# Substitutions in a minibinder against a Chryseobacterium carnipullorum histidine kinase

Target histidine kinase sequence: MERYNQAFSETKINQLKSQLNPHFLFNNLNVLDQLIEEDQYKASDFLNEFADLYRYVLQVSDKSLISIDEEISFAKKYFGLMQHKYGHAYLLEIQDTGIKGTIVPLTLQLLLENAIQHNIGTEKNPVVIKIFINNNLVVSNNIVEKRNTKITSGRALRNLKEQYTLLANQQFEILHTQNEFSVTLPIIPLQEK

Starting binder sequence: SRRRRYLAKMLDILEDEYDDGEEYARRREDSGEDDDELEEMREFLRSMMRLWMKVRRLLDRVD

Predicted starting complex, target first:
């Protein structure tokens, strides 16, 4: 019974992972397409950076969990690439990542992309995305454009919530106030054998 | 030329990444997964091939 239920959970997690959002990949190809016309040196640099991110996405797509250190490293690279398009209208702050554990792969990428897509930052009034890692992972951003401040309840965020429900307890929480959007989720302990 | 060298490097990267993506898509398809996200991945790969062709044309025009 235990092995059957575990195998069922892994199968369901793999089905949820089939909801990988390629929107991020398309956005980067569109930037590259524009750079090829404008500045081939910048295009070459952008492609090198994109290739590293792309390989990571493919490598982790088969995994249910990955170390938080790897995901943070990826999130920093992802955000650096996004700044080619957005400049300093969006800022990333990461606080204290000494806690060991695992999270669902691409969690940070999805949350960063969500913050960028639903808020319009400017250099004078930027969107500040904060990642706080203690016993839980908290990703928050201020809300800059109030005309489009609805909570994102897209398929990708729902699938992420379901993955955490299957892998751990239900501490995936969304808080949306007038001035802040915040997601809190568990850091899953390393399981020793 | 320097410009030719950069364009050739871009082709090499695009070819490698396209091949990696095709292998991923083939593995997903062989395991019986045929979903909307696999179709989107194949559309992404077609877009990458289109960019490869654009870079190739630019390289062919460099003296």
């Amino acid at each position: 019974m235990e092995r059957y239920n575990q195998a069922f959970s892994e199968t369901k997690i793999n089905q949820l992972k089939s909801q990988l959002n390629p929107h991020f990949l398309f956005n980067n190809l569109n930037v590259l397409d524009q750079l090829i016309e404008e500045d081939q040196y910048k295009a070459s640099d952008f492609l090198n950076e994109f290739a590293d991110l792309y390989r990571y996405v493919l490598q982790v797509s088969d995994k249910s969990l990955i170390s938080i250190d790897e995901e943070i490293s990826f999130a920093k690279k992802y955000f650096g690439l996004m700044q080619h398009k957005y400049g300093h209208a969006y800022l990333l702050e990461i606080q204290d990542t000494g806690i060991k554990g695992t999270i669902v792969p691409l969690t940070l990428q999805l949350l960063l992309e969500n913050a960028i897509q639903h808020n319009i930052g400017t250099e004078k009034n930027p969107v500040v995305i904060k990642i706080f890692i203690n016993n839980n992972l908290v990703v928050s951003n201020n809300i800059v454009e109030k005309r489009n401040t609805k909570i994102t309840s897209g398929r990708a965020l729902r699938n992420l919530k379901e993955q955490y429900t299957l892998l751990a307890n239900q501490q995936f929480e969304i808080l949306h106030t007038q001035n802040e959007f915040s997601v809190t989720l568990p850091i899953i302990p390393l399981q020793e054998k | 030329s320097r410009r030719r060298r950069y364009l050739a490097k871009m082709l090499d990267i695009l070819e490698d990444e396209y091949d990696d993506g095709e292998e991923y898509a083939r593995r997903r398809e062989d395991s019986g997964e045929d979903d909307d996200e696999l179709e989107e991945m194949r559309e992404f790969l077609r877009s990458m091939m289109r960019l490869w062709m654009k870079v190739r044309r630019l390289l062919d025009r460099v003296d």

All structures and binding outcomes here are computed predictions, not measurements.

## L7M/D36Q/E40R/E43M

What do these four binder substitutions do? Computed binding drops sharply, and the variant has no reliable placement. It alters the binder's Leu7, which lies against target Gln40, and Glu43, against target Phe26. Replacing three acids also makes helix 2 more positive, but no single cause stands out.

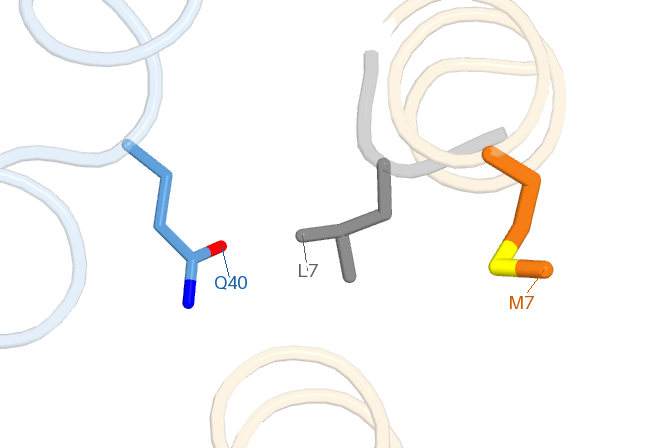
L7M overlaid on the earlier pose near target Gln40, with the old side chain gray, the new one orange and target residues blue. The close-ups each come from a single predicted structure, whose polar contacts are dashed; the text counts only contacts that most of the models share.

## L14M/R27A/D36L/L45M

How does a more nonpolar set fare? It is predicted to destabilize the complex greatly, leaving the binding mode uncertain. Alanine cannot keep binder Arg27's salt bridge to target Asp62, and flexible methionine may fit target Leu47 less well than binder Leu14 does.

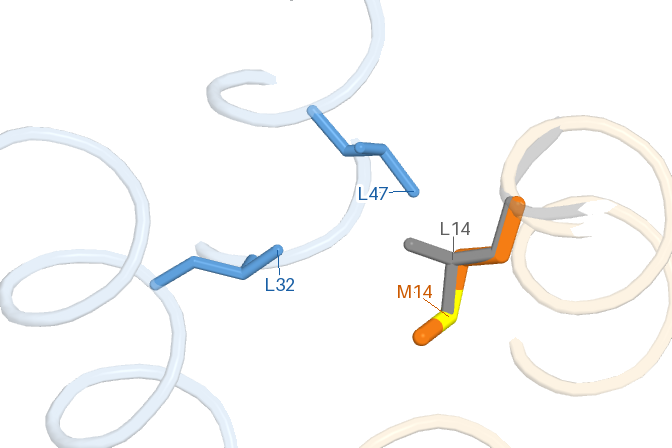
L14M overlaid on the earlier pose near target Leu32 and Leu47.

## I13R/Y24D

What happens when helix 1 receives two charges? The predicted effect is strongly negative, and no dependable complex emerges. Binder Ile13 normally meets target Leu47, and binder Tyr24 meets target Leu58 and Ser61. Charged groups probably suit these leucine surfaces poorly.

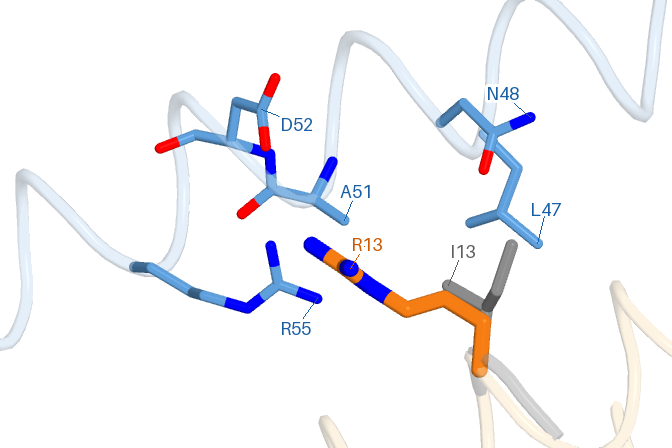
I13R overlaid on the earlier pose near target Leu47, Asn48 and Arg55.

## E17D/D20F/R28K/F44R

What follows from changing both helices this way? Computed binding goes far down, with no clear docking position. Binder Phe44 sits among target Leu25, Phe26, Leu29, Phe50 and Tyr54, where burying arginine should be costly. Shortening binder Glu17 may also strain its salt bridge to target Arg55.

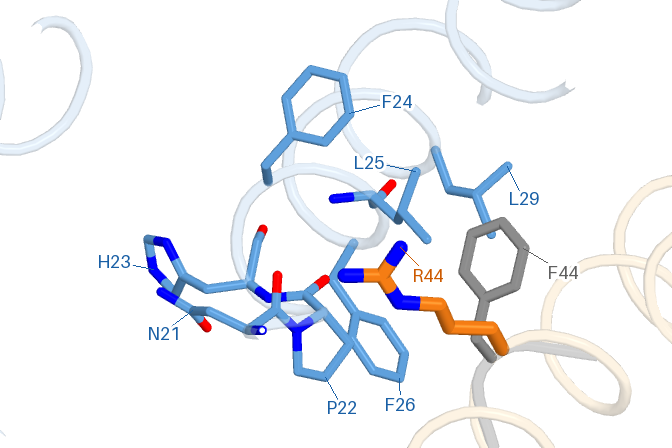
F44R overlaid on the earlier pose near target Leu25, Phe26 and Leu29.

## E33A/L58H

What comes of pairing a loop alanine with a histidine in helix 2? The pair is predicted to stabilize the complex greatly and joins the working design. Binder Leu58 only grazes target Ile36 and Gln40, whereas His58 hydrogen-bonds to target Glu37 and Gln40. A polar ring plausibly suits these neighbors better. Binder position 33 has no lasting contact before or after, though it may still contribute.

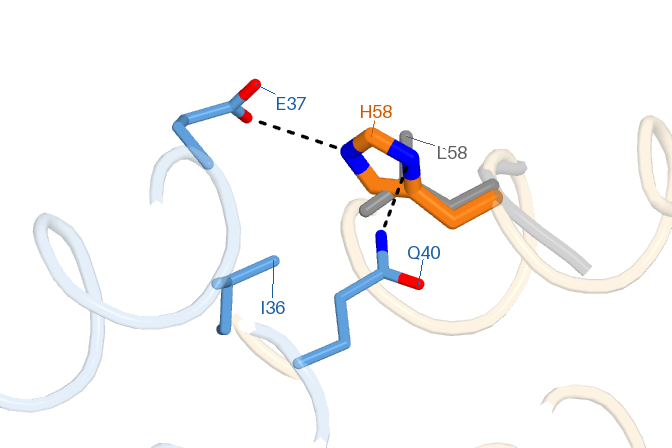
L58H beside target Ile36, Glu37 and Gln40.

## R2W/L7V/I13Y/S31D

How does helix 1 respond to this set? It is predicted to be highly deleterious, and the binder's position becomes uncertain. Binder Arg2, Leu7 and Ile13 rest against target Tyr41, Gln40 and Leu47, respectively. Valine shortens one contacting side chain, while the new rings may crowd the other two sites.

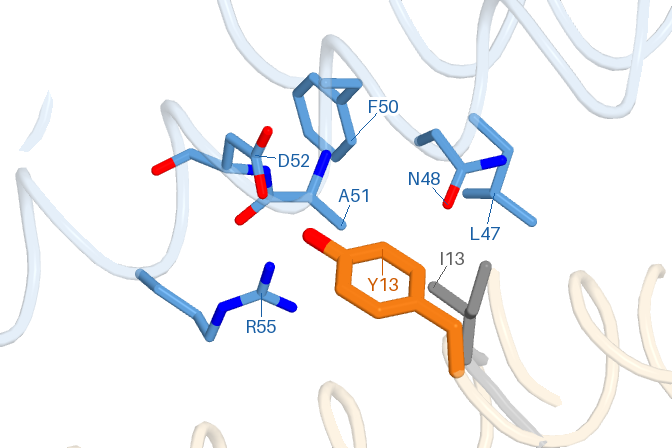
I13Y overlaid on the earlier pose near target Leu47, Phe50 and Ala51.

## R28E/V55W

What about a charge reversal and a larger side chain? Computed binding falls steeply, without a trustworthy model of the complex. Tryptophan may be too bulky where binder Val55 meets target Ile36. Binder Arg28, beside target Ser18, also turns acidic in a region close to target Asp62.

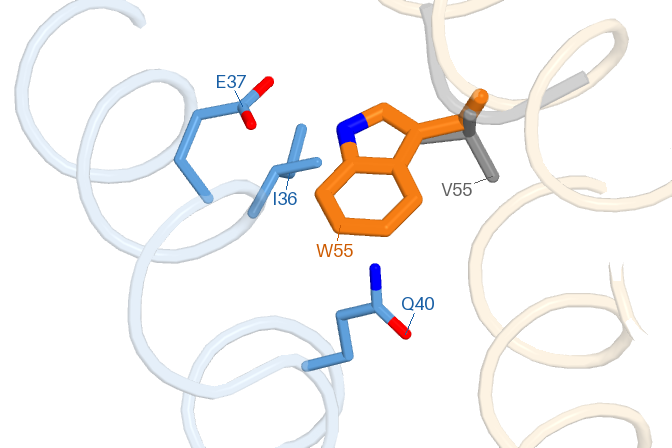
V55W overlaid on the earlier pose near target Ile36, Glu37 and Gln40.

## R28P/E37T/S47I/M48I

What do a proline and three branched residues bring? The predicted effect is negative. Binder Thr37 gains a hydrogen bond to the backbone of target Ser18, and binder Ile47 settles against target Phe26 and Leu29. However, binder Pro28 loses the Ser18 contact and may distort helix 1, where Glu17 gives up its salt bridge to target Arg55.

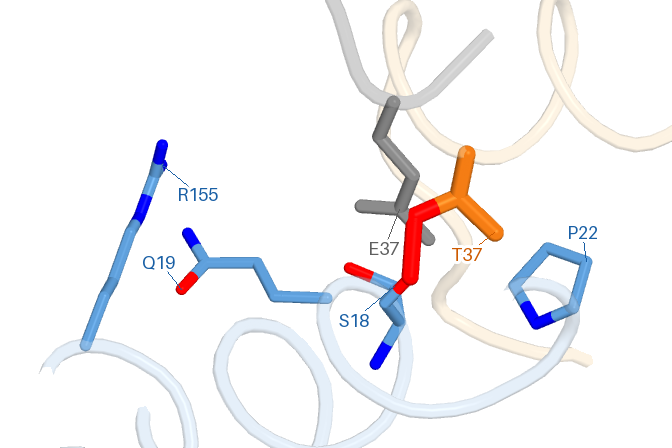
E37T beside target Ser18, Gln19, Pro22 and Arg155.

## L7N/R27S/R28N/D34W

How do three neutral polar residues and a loop tryptophan perform? They are predicted to destabilize the complex severely, and docking is unresolved. The side chains that reach target Gln40, Asp62 and Ser18 are all replaced, including binder Arg27 with its salt bridge. Binder Asp34 also loses its charge near target Arg155.

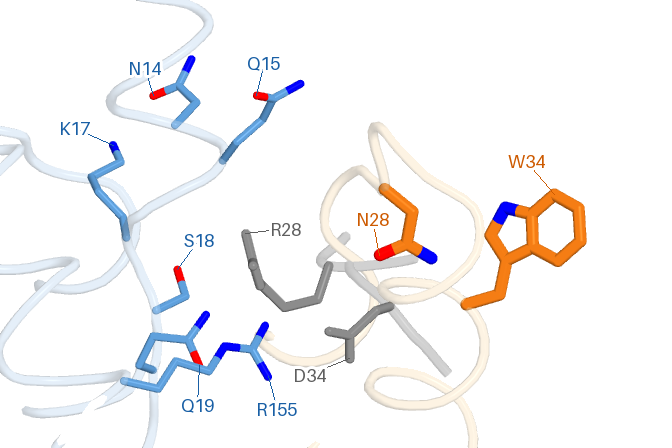
D34W and R28N overlaid on the earlier pose near target Ser18, Gln19 and Arg155.

## K9M/E17K

What if helix 1 loses one lysine and gains another? Computed binding goes down heavily, with no convincing placement. Binder Lys9 only brushes target Ser44 and Asn48, so position 17 is the likelier cause: lysine would face target Arg55 with a like charge where glutamate forms a salt bridge.

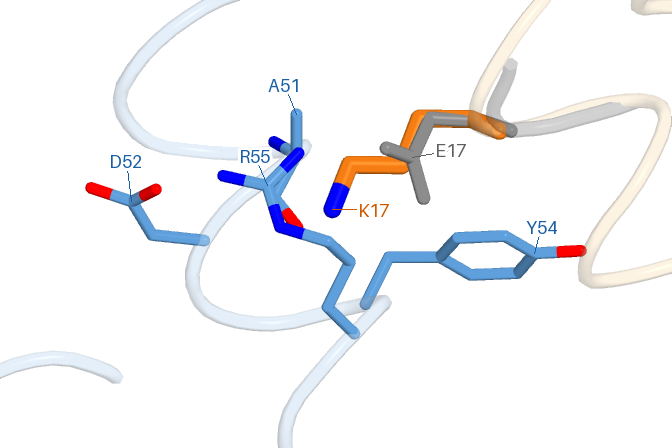
E17K overlaid on the earlier pose near target Ala51, Tyr54 and Arg55.

## M10K/F44L

What results from changing a methionine and a phenylalanine together? This is predicted to be very deleterious. Binder Lys10 hydrogen-bonds to target Ser44 and Asn48 but loses methionine's contacts with target Ile36 and Ala43. Binder Leu44 keeps target Leu25 and Leu29 while losing Phe26, Phe50 and Tyr54. The new polar bonds apparently cannot repay the lost hydrophobic contact.

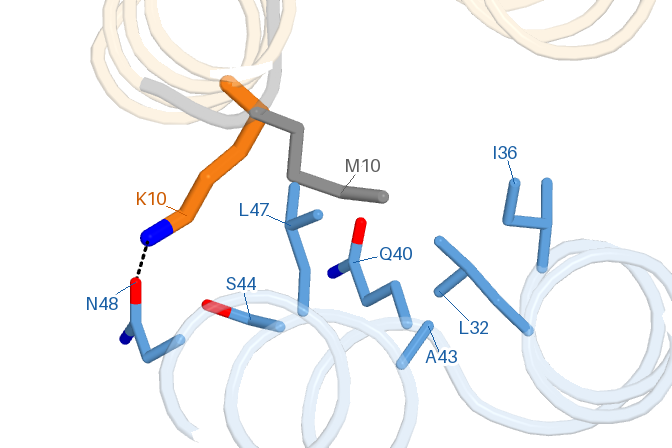
M10K beside target Ile36, Ala43, Ser44, Leu47 and Asn48.

## R3L/R28T

What is the effect of replacing two helix 1 arginines? The predicted effect is strongly negative, and the binding mode is unclear. Binder Arg3 only skims target Gln40 and Tyr41, and binder Arg28 touches target Ser18. These modest contacts do not explain so large a loss.

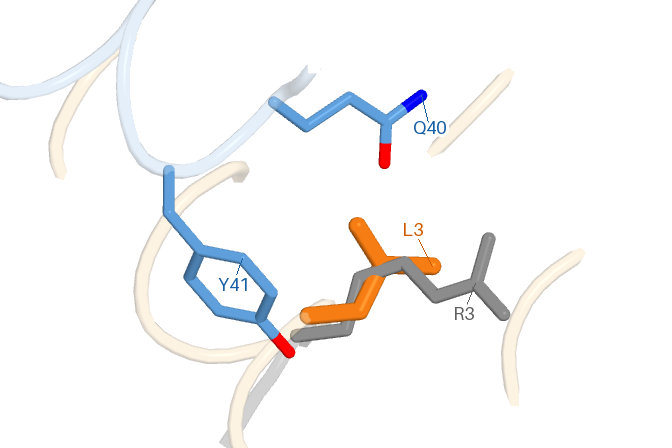
R3L overlaid on the earlier pose near target Gln40 and Tyr41.

## S47N/K54T

How do two neutral polar substitutions in helix 2 turn out? Computed binding plunges, leaving no reliable arrangement. Binder Lys54 forms salt bridges with target Asp33 and Glu37 and lies along Ile36; threonine lacks both its charge and its reach. Binder Ser47 has only marginal contact with target Phe26 and Leu29.

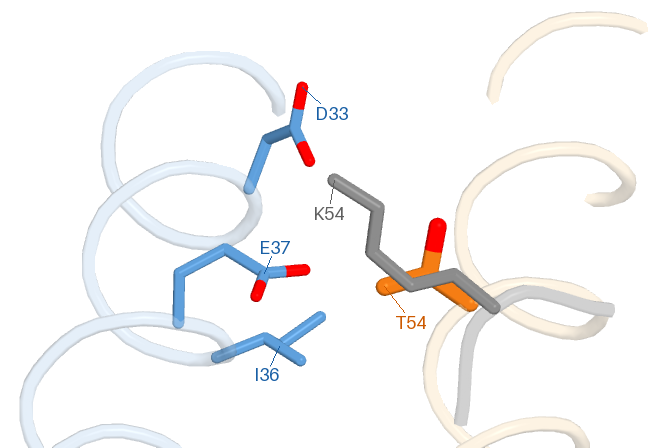
K54T overlaid on the earlier pose near target Asp33, Ile36 and Glu37.

## D20E/L51Y

What happens when two side chains grow? The change is predicted to destabilize the complex substantially, and placement is doubtful. Binder Leu51 nestles among target Leu29, Leu32 and Asp33, where tyrosine may not fit. Binder Asp20 sits at the fringe, near target Arg55 and Leu58.

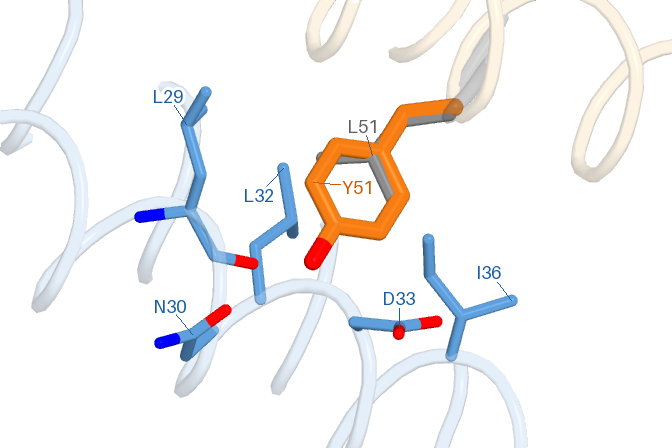
L51Y overlaid on the earlier pose near target Leu29, Leu32 and Asp33.

## Y24F/S31R/E37V/E40D

What do these substitutions around the binder's loop do? Computed binding goes up, and all four enter the working design. Binder Phe24 keeps target Leu58 and Ser61 while trading Leu20 for Pro22. Binder Arg31 gains a salt bridge to target Asp62, which binder Arg28 now pairs with too.

Binder Val37 rests on target Asn21, which binder Asp40 only grazes, and binder Asp36 newly pairs with target Arg155. Better charge matching is a plausible reason, but no substitution is tested alone.

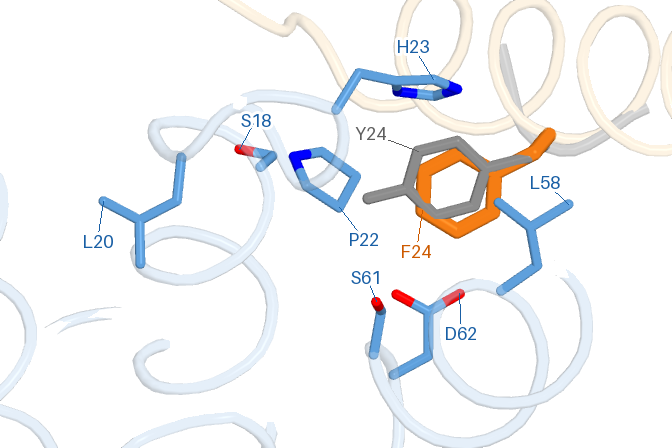
Y24F beside target Leu20, Pro22, Leu58 and Ser61.

## R3K/I13M/F24Y/D34E

How do four fairly conservative swaps compare? They are predicted to be deleterious. Binder Lys3 loses arginine's hydrogen bond to target Gln40, Glu34 loses aspartate's salt bridge to target Arg155, and Tyr24 shifts from target Pro22 back to Leu20. Binder Met13 adds contact with target Asn48, apparently without compensating. Even with charge preserved, geometry seems to matter.

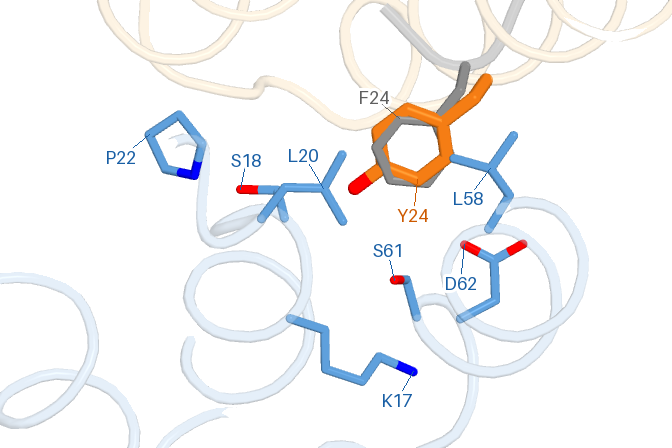
F24Y beside target Leu20, Pro22, Leu58 and Ser61.

## R2Q/R3Y/F24M/K54R

What does this mixed set produce? The predicted effect is sharply negative, with no dependable docking. Binder Arg2 and Arg3, which engage target Tyr41 and Gln40, are replaced, as is the Phe24 ring against target Pro22 and Leu58. Binder Arg54 retains a positive charge but may fit target Asp33 and Glu37 differently.

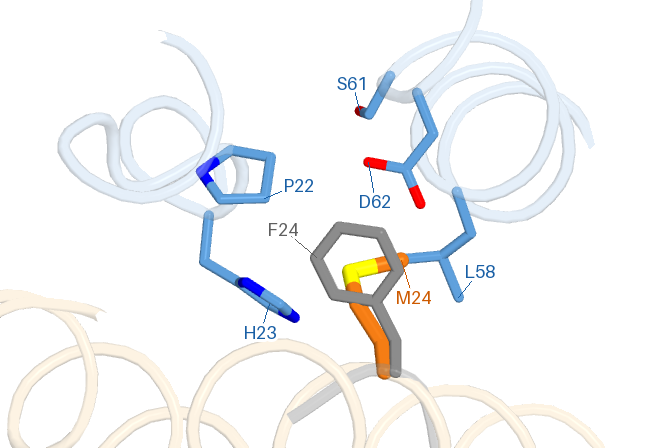
F24M overlaid on the earlier pose near target Pro22, Leu58 and Ser61.

## I13L/E17Y/D40I/F44L

What comes of exchanging two acids alongside two hydrophobic swaps? Computed binding goes down. Binder Tyr17 hydrogen-bonds to the backbone of target Leu47 and Ala51 but forfeits the Arg55 salt bridge. Binder Leu44 again loses target Phe50 and Tyr54. These losses seem to outweigh new contacts from binder Leu13 to target Asn48 and binder Ile40 to target Pro22.

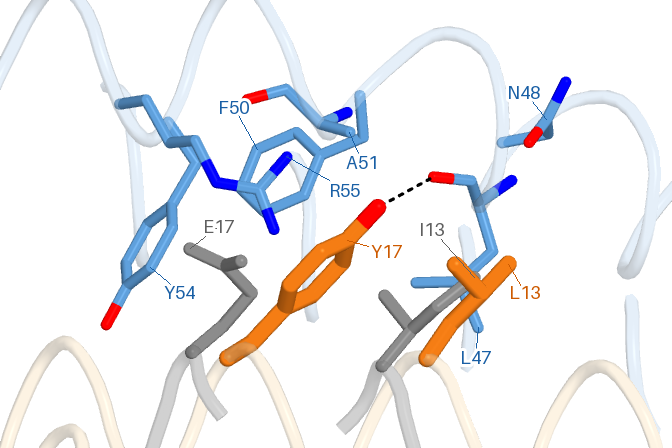
E17Y and I13L beside target Leu47, Ala51, Tyr54 and Arg55.

## The resulting design and the target's preferences

The best design carries Y24F/S31R/E33A/E37V/E40D/L58H, and its predicted binding is far stronger than the starting binder's.

Its sequence is: SRRRRYLAKMLDILEDEYDDGEEFARRREDRGADDDVLEDMREFLRSMMRLWMKVRRHLDRVD

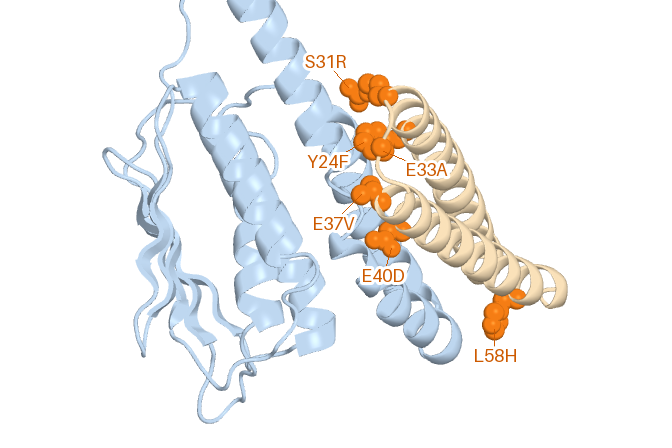
The whole complex, with the target pale blue, the binder pale orange and side chains that differ from the start as orange spheres.

Because substitutions come in groups, preferences at single positions are inferences. The predictions favor a hydrophobic center, with binder Phe44 against target Phe26, Leu29, Phe50 and Tyr54, and binder Met10, Ile13 and Leu14 around target Leu47. They also favor a ring at binder position 24, near target Pro22 and Leu58, and modest aliphatic residues at 51 and 55, facing target Leu32 and Ile36.

Around that center, they favor matched charges and hydrogen bonds. Binder Glu17 pairs with target Arg55, binder Arg28 and Arg31 with target Asp62, and binder Asp34 and Asp36 with target Arg155. Binder Lys54 bridges target Asp33 and Glu37, while binder His58 bonds to target Glu37 and Gln40, and binder Arg3 to that same Gln40.

The predictions disfavor placing charges on the hydrophobic surfaces, shrinking binder Phe44, crowding binder positions 51 and 55, and giving up salt bridges for extra contacts elsewhere.